The surface this nanobody covers is mostly the side of a helix, where charged residues surround an exposed phenylalanine, together with the neighboring N-terminal strand and nearby loops. It belongs to a YdbS-like PH domain-containing protein from Eubacteriales, and the sequence may be just one domain of that protein. All structures and binding effects here are computed, and none has been tested by experiment.

The target: MIYTEKKRTKLFGLPLTFTSYTISDEKITITSGFLNITVDDAYMYKVQDVKLTKSFWERFYGLGSLTCYTGDTTHPELRILHIKKASEIKEFLLTASEEARRKRRALHTMEI

The starting nanobody: QVQLVESGGGLVQPGGSLRLSCVASGFTVSSYMMNWFRQAPGKEREFVAGVLSIGSYTYYADSVKGRFTVSRDDAKNTVYLQMNSLKPEDTGVYYCKRFDEDYDEYLWGQGTQVTVSS

Structure prediction before any mutation:
Amino acid sequence: MIYTEKKRTKLFGLPLTFTSYTISDEKITITSGFLNITVDDAYMYKVQDVKLTKSFWERFYGLGSLTCYTGDTTHPELRILHIKKASEIKEFLLTASEEARRKRRALHTMEI
Amino acid sequence: QVQLVESGGGLVQPGGSLRLSCVASGFTVSSYMMNWFRQAPGKEREFVAGVLSIGSYTYYADSVKGRFTVSRDDAKNTVYLQMNSLKPEDTGVYYCKRFDEDYDEYLWGQGTQVTVSS
């Protein structure tokens, strides 16, 4: 399953940026840039915790921002900024990351 | 008054199929993230499947992927869980859950019993 959302601007909360987020139950992909395109992946099993923040302007436009704390020493935080339905996506990320960690633990330590 | 009522549980042989229904009253299911959880005797409730409010995106616990399908019928204000290739480990009470984004609150149904045994 793939869900895609764009980072929104302070200009009425419109999706006018070149940053988009694609979220599935296995990974998070951040696509950013205009002339030079960067695509970054983070695996769901590495997501340890998720924090939701809503600034004043975000609340005004029904937006929120998420910070995903990972176990990756090079990129310990993954930011998903200024998106709609941030609370729903937080709930999804918490569920999906726990399921991904459960699967990885089972494969690593399976004895039965 | 808001409420969720599950139905469709029962006794089935391994390999069989059941379809669970979760009928909502007092709110529109399409406006909310809806989930199915289950609880086996002596265990905690565990996530089974869910559907997001946006785009009707669905997601599943690894243990049920490929066997279970969650869906939503907005005209009947009902969420379904189609369970195929049932195994004894799928036995438990199945609950429907609503997530209210505005208040970060959950609404649970009363549950329906599913028993998979020969």

We number each chain sequentially, without an antibody numbering scheme. At the outset, the binder's CDR1 and CDR3 meet the target's helix around E88 and E91, while CDR2 stretches from that helix to the N-terminal strand. Each variant is built on the running best and compared with it.

## Y59F

We begin in CDR2, where the binder's Y59 rests against the target's F92 and T95. Y59F removes its hydroxyl. The replacement is predicted to be neutral, so the starting design remains the running best. Phenylalanine touches the same residues, suggesting that the hydroxyl adds little here.

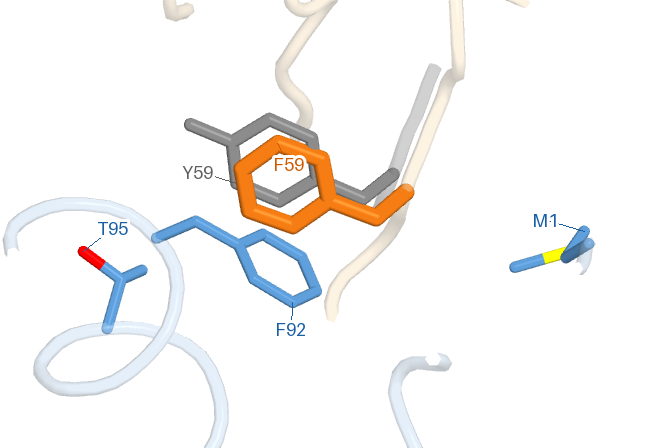
Y59F beside the target's M1, F92 and T95, with the old side chain gray, the new one orange and target residues blue. Throughout, dashed lines are the polar contacts of just the one model drawn; a bond that most other predictions lack is treated as absent in the text.

## S53D and Y106L

The binder's S53, in CDR2, hydrogen-bonds to the target's E88, and Y106, in CDR3, both packs against and hydrogen-bonds to E91. With S53D and Y106L, the variant is predicted to bind much worse. No reliable binding arrangement emerges. Aspartate would face a like charge and leucine cannot make the hydrogen bond, so either could be responsible.

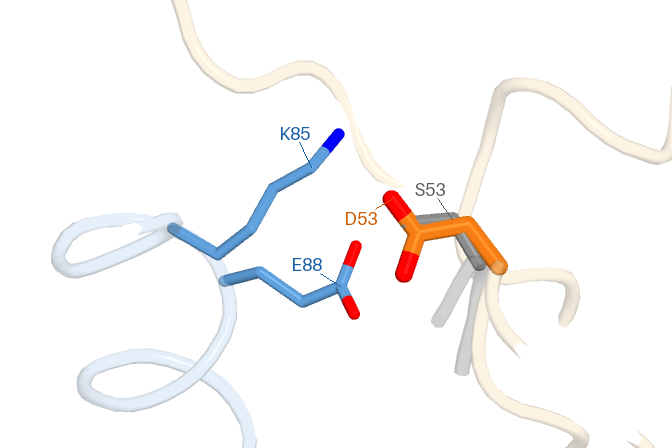
S53D, laid onto the earlier pose, near the target's K85 and E88.

## M33K, T58W and F99K

M33 in the binder's CDR1 lies against the target's E88, E91 and F92, and F99 in CDR3 against S87, E88 and E91. T58 in CDR2 only grazes M1. Together, M33K, T58W and F99K are predicted to be strongly deleterious, and the binder's placement becomes uncertain. Lysines might seem natural partners for glutamates, but this patch may prefer nonpolar cover. The bulky tryptophan could also contribute.

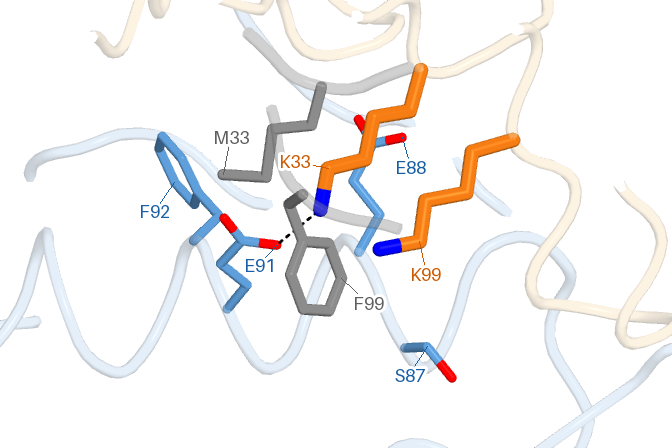
M33K and F99K near the target's S87, E88, E91 and F92.

## S53H and K97Y

S53H replaces the serine bonded to the target's E88, and K97Y replaces a CDR3 lysine that just brushes E91. The pair is predicted to bind far worse, with no convincing pose. Histidine may be too large for the serine's place, though we cannot separate that from the loss of the lysine.

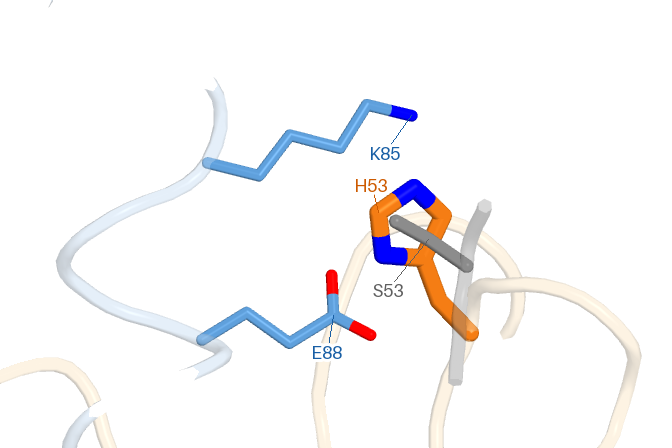
S53H near the target's K85 and E88.

## S31D and L52I

The binder's S31, in CDR1, has no lasting target contact, while its L52, in CDR2, touches the target's E88 and F92. S31D with L52I is predicted to be beneficial, and this variant becomes the running best.

D31 still has no steady partner, but I52 now meets the target's Y3, and the binder shifts. Its Y57 reaches D25, and framework residues D62 and K65 form salt bridges with R102 and E99, respectively. In exchange, M33 leaves F92, F47 leaves T95 and I54 leaves Y3. Isoleucine's branching near the backbone may encourage this new seating, although neither replacement is tested alone.

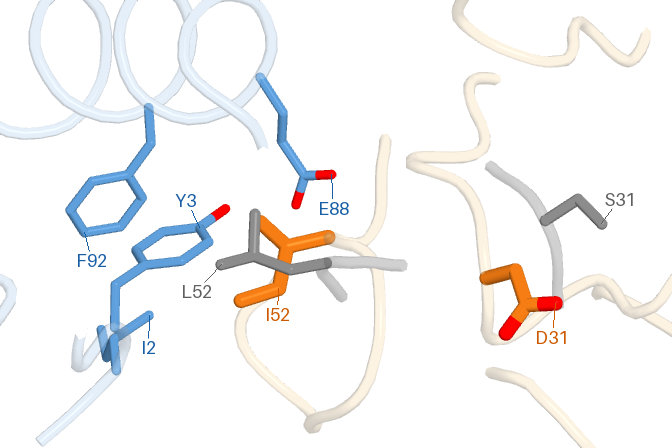
L52I and S31D, with the target's I2, Y3, E88 and F92.

## Y103R

In the running best, CDR3's Y103 packs against the target's L52 and S87 and hydrogen-bonds to E91. Y103R is predicted to bind worse. Arginine finds no steady contact and the binder moves again: F47 gains T95 and E99, and I52 gains I2, but Y57 loses D25 and F92, and the D62 salt bridge breaks. A positive charge, it seems, cannot stand in for a ring that both packs and presents a hydroxyl.

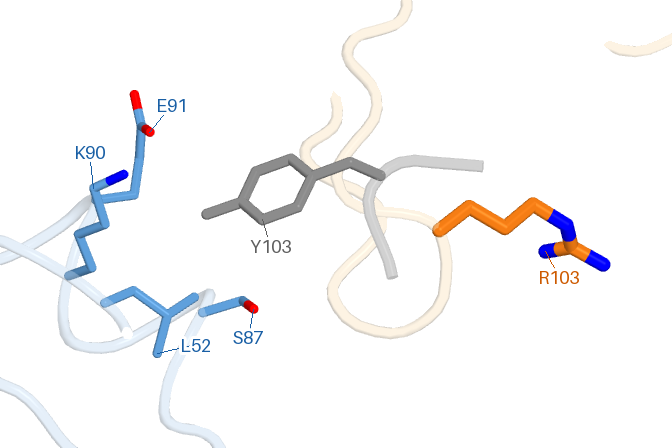
Y103R near the target's L52, S87, K90 and E91.

## S53N, Y57H and F99D

The binder's S53 now hydrogen-bonds to the target's K85 as well as E88. Y57 covers I2, D25 and F92, and F99 still covers S87, E88 and E91. Combining S53N, Y57H and F99D is predicted to be highly deleterious, leaving no dependable pose. Aspartate between glutamates is an obvious suspect, but the larger residue at 53 and smaller ring at 57 may matter too.

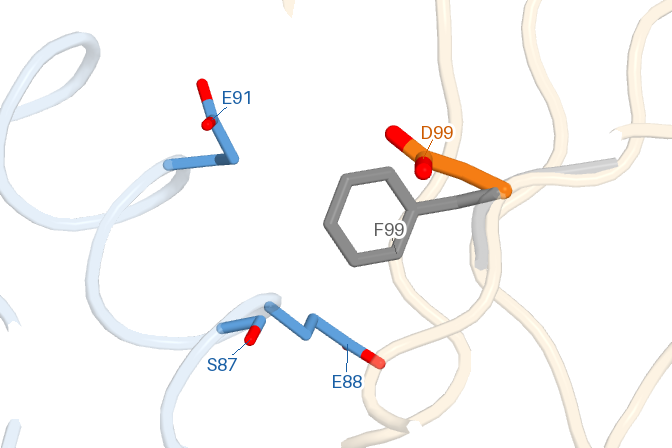
F99D, laid onto the earlier pose, near the target's S87, E88 and E91.

## I54V and Y57K

Within CDR2, I54V shortens a side chain that only skims the target's K85, and Y57K replaces the ring on I2, D25 and F92. This variant is predicted to bind much worse, and it has no well-defined placement. Lysine could in principle pair with D25, but probably covers the hydrophobic I2 and F92 poorly. Valine's share is unknown.

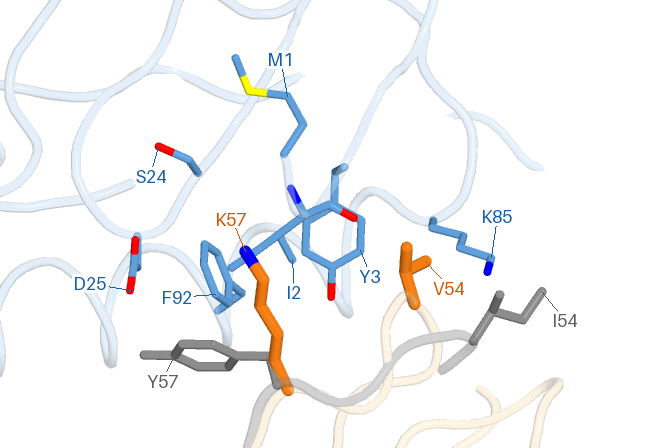
Y57K and I54V, laid onto the earlier pose, with the target's I2, D25, K85 and F92.

## E101D and Y103D

Consider the binder's E101, in CDR3. It forms a salt bridge with the target's K54, packs against K85 and S87, and hydrogen-bonds to S87 and the backbone of S87 and E88, despite E88's like charge. E101D shortens it, while Y103D replaces the tyrosine bonded to E91. The combination is predicted to be severely deleterious, and the complex is no longer modeled with confidence. D101 may fall short of its partners, while D103 trades a hydrogen-bond donor for a charge that E91 would repel.

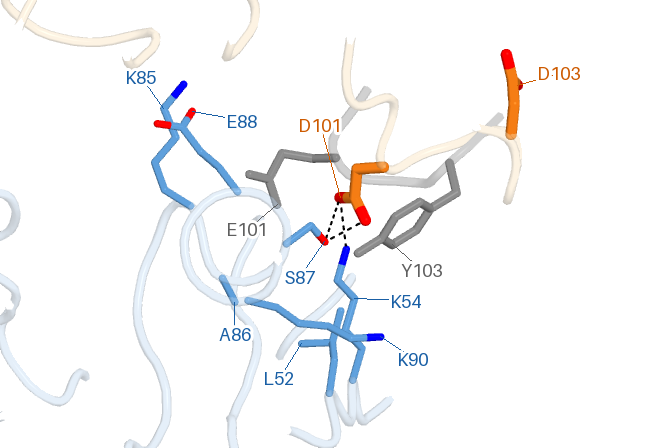
E101D and Y103D near the target's K54, S87, E88 and K90.

## E101Y and D102V

The binder's E101 and its neighbor D102 both form salt bridges with the target's K54. With E101Y and D102V, the design is predicted to bind far worse. No trustworthy pose remains, plausibly because K54 loses both acidic partners and tyrosine cannot reproduce glutamate's hydrogen bonds to the backbone.

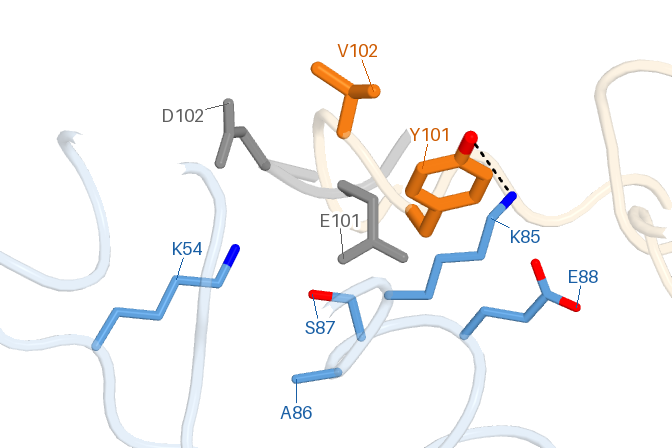
E101Y and D102V near the target's K54, K85, S87 and E88.

## S53G, Y59L and Y103F

These replacements each remove a hydroxyl from the binder: S53G beside the target's K85 and E88, Y59L beside T95, and Y103F beside E91. They are predicted to be strongly deleterious together, and the pose is unresolved. Since the hydroxyl at 59 was dispensable earlier, lost hydrogen bonds at 53 or 103 are likelier causes, though losing the ring at 59 may also count.

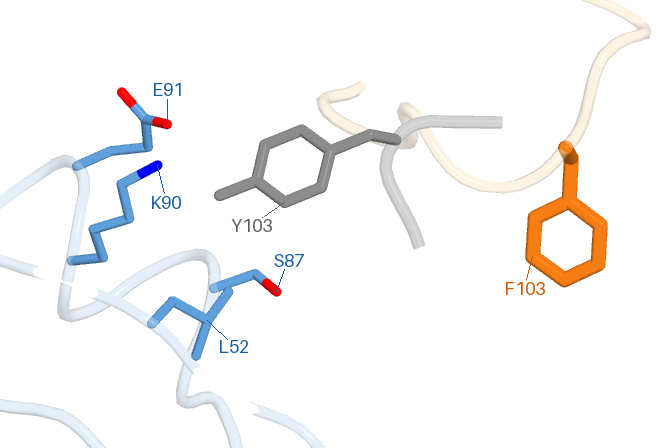
Y103F, laid onto the earlier pose, near the target's L52, S87, K90 and E91.

## I52R and F99W

The binder's I52 rests on the target's Y3, and F99 on S87, E88 and E91. I52R and F99W enlarge both side chains. The result is predicted to bind much worse, without a credible docked arrangement. Crowding at either site could explain this, as could burying arginine's charge.

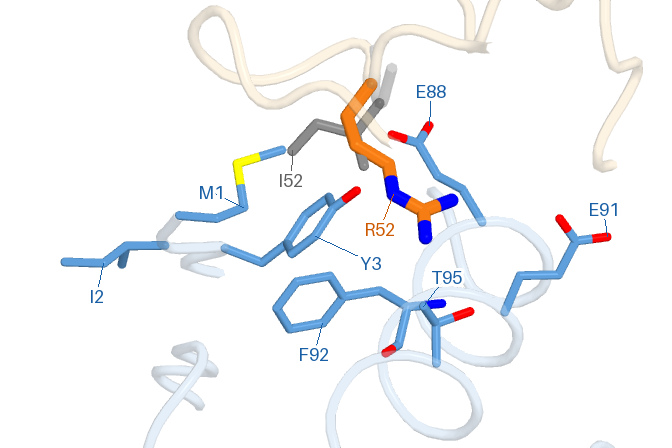
I52R near the target's I2, Y3, E88 and F92.

## I54M

I54M puts a longer, unbranched side chain where the binder's isoleucine lightly touches the target's K85. It is predicted to bind better, and joins S31D and L52I in the running best. Methionine makes the same marginal contact, so the contacts do not explain the gain.

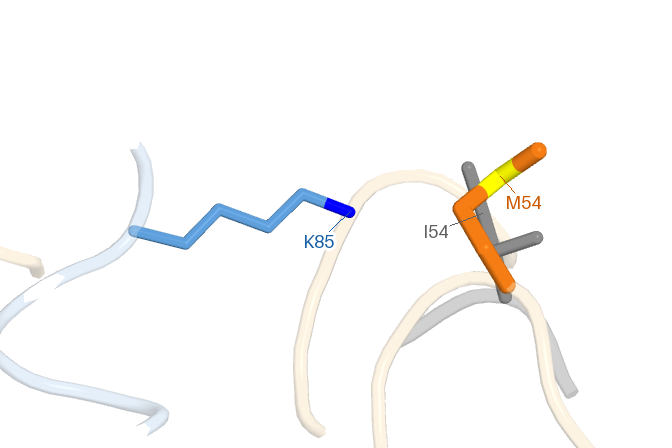
I54M beside the target's K85.

## Y57W, Y59N and D102N

The binder's Y57 sits on the target's I2, D25 and F92, Y59 touches T95, and D102 pairs with K54. Y57W, Y59N and D102N are together predicted to be beneficial, and all are carried into the running best.

W57 keeps I2 and F92, gives up D25 and extends to T95 and A96. N59 still touches T95, while N102 loses the salt bridge and only grazes K54. The broader indole plausibly suits this largely nonpolar patch, with the smaller N59 perhaps making room, but the credit belongs to the combination.

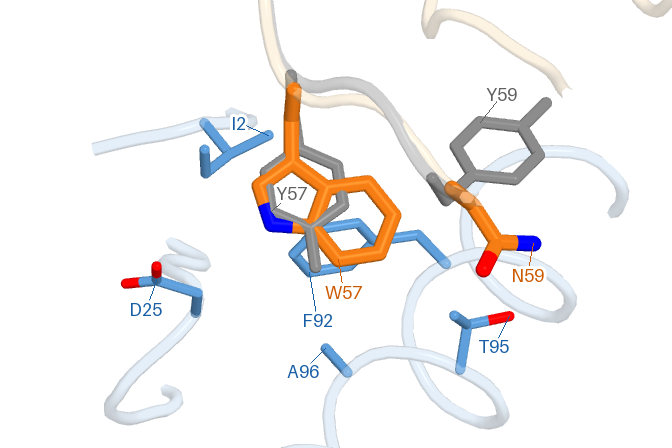
Y57W and Y59N near the target's I2, D25, F92, T95 and A96.

## F99Y

F99Y adds a hydroxyl to the binder's ring lying on the target's S87, E88 and E91. That replacement alone is predicted to be highly deleterious, and no reliable pose is found. The site may lack room for the hydroxyl, or bury it without a partner. A tight, nonpolar fit would also agree with the variants carrying lysine, aspartate or tryptophan here.

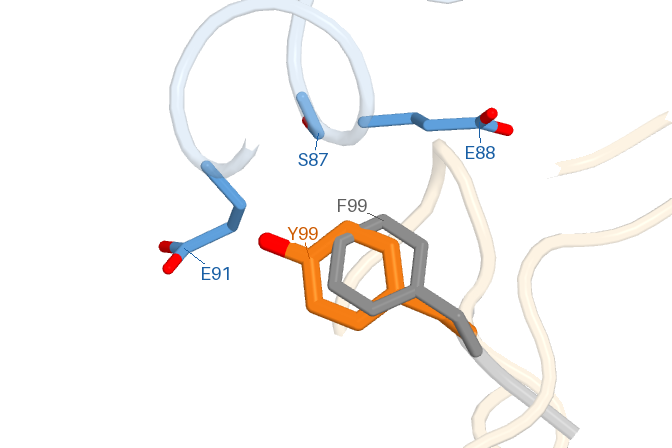
F99Y near the target's S87, E88 and E91.

## W57Y and Y103D

W57Y restores tyrosine where the binder's tryptophan covers the target's I2, F92, T95 and A96. Y103D replaces the ring that touches S87 and bonds to E91. This variant is predicted to bind far worse. Y57 returns to I2, D25 and F92, D103 has no stable contact, and M33 loses E91. Because tyrosine at 57 served in earlier running bests, Y103D is the likelier main cause, though it is not isolated.

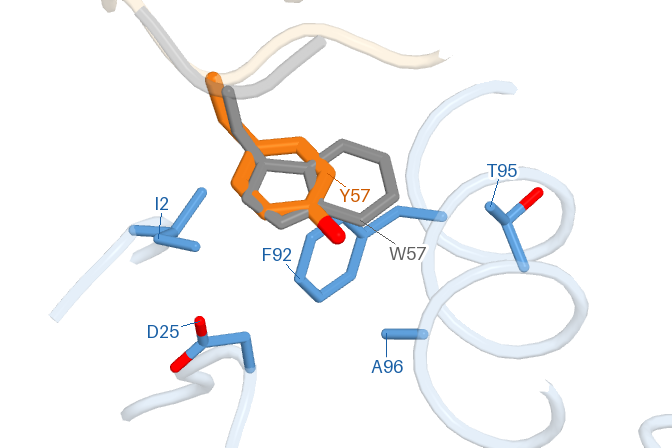
W57Y near the target's I2, D25, F92, T95 and A96.

## E101N, N102E and Y103F

In CDR3, E101N removes the charge paired with the target's K54, at a residue now also bonded to the backbone of A86, S87 and E88. N102E adds a charge where asparagine grazes K54, and Y103F removes the hydroxyl bonded to E91. The set is predicted to be severely deleterious, with the binder's position left uncertain. An acid one residue along apparently cannot make up for the changes on either side.

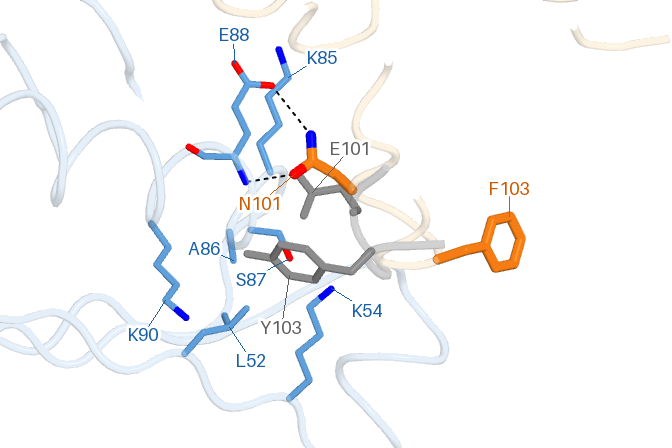
E101N and Y103F near the target's K54, A86, S87 and E88.

## The resulting design

The overall best carries S31D, L52I, I54M, Y57W, Y59N and D102N. It is predicted to bind far better than the starting nanobody, with moderate confidence in the modeled interface.

Its sequence: QVQLVESGGGLVQPGGSLRLSCVASGFTVSDYMMNWFRQAPGKEREFVAGVISMGSWTNYADSVKGRFTVSRDDAKNTVYLQMNSLKPEDTGVYYCKRFDENYDEYLWGQGTQVTVSS

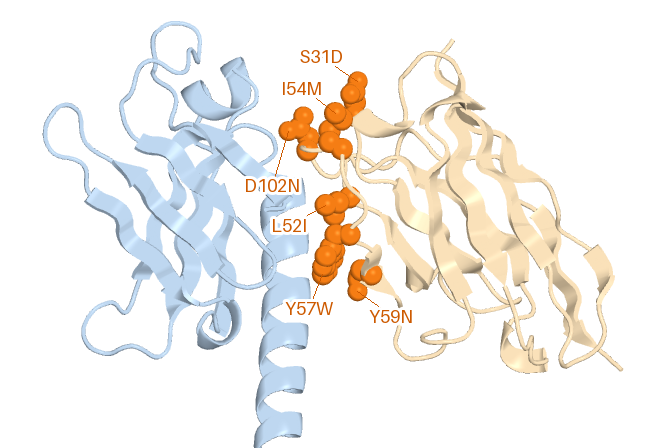
The whole complex, with the target pale blue, the binder pale orange and side chains that differ from the start as orange spheres.

So what does this target want? The predictions favor a CDR3 with phenylalanine at 99 against the target's S87, E88 and E91, glutamate at 101 reaching K54 and the backbone at the start of the helix, and tyrosine at 103 bonding to E91. Single replacements support the choices at 99 and 103, while the case for 101 rests on its contacts and on combined changes.

Elsewhere, they favor a small hydrogen-bonding serine at 53 facing the target's K85 and E88, nonpolar M33 against E88 and E91, isoleucine at 52 on Y3, and a broad aromatic at 57 over I2, F92, T95 and A96, all judged from combined replacements. Methionine is favored at 54 for unclear reasons. The framework's D62 and K65 supply salt bridges to R102 and E99, while positions 59 and 102 can accommodate asparagine.

The predictions argue against even a small addition to F99, shortening or neutralizing E101, and trading interface rings for charges. Although this surface is rich in glutamate, no variant that adds lysine or arginine is predicted to bind better.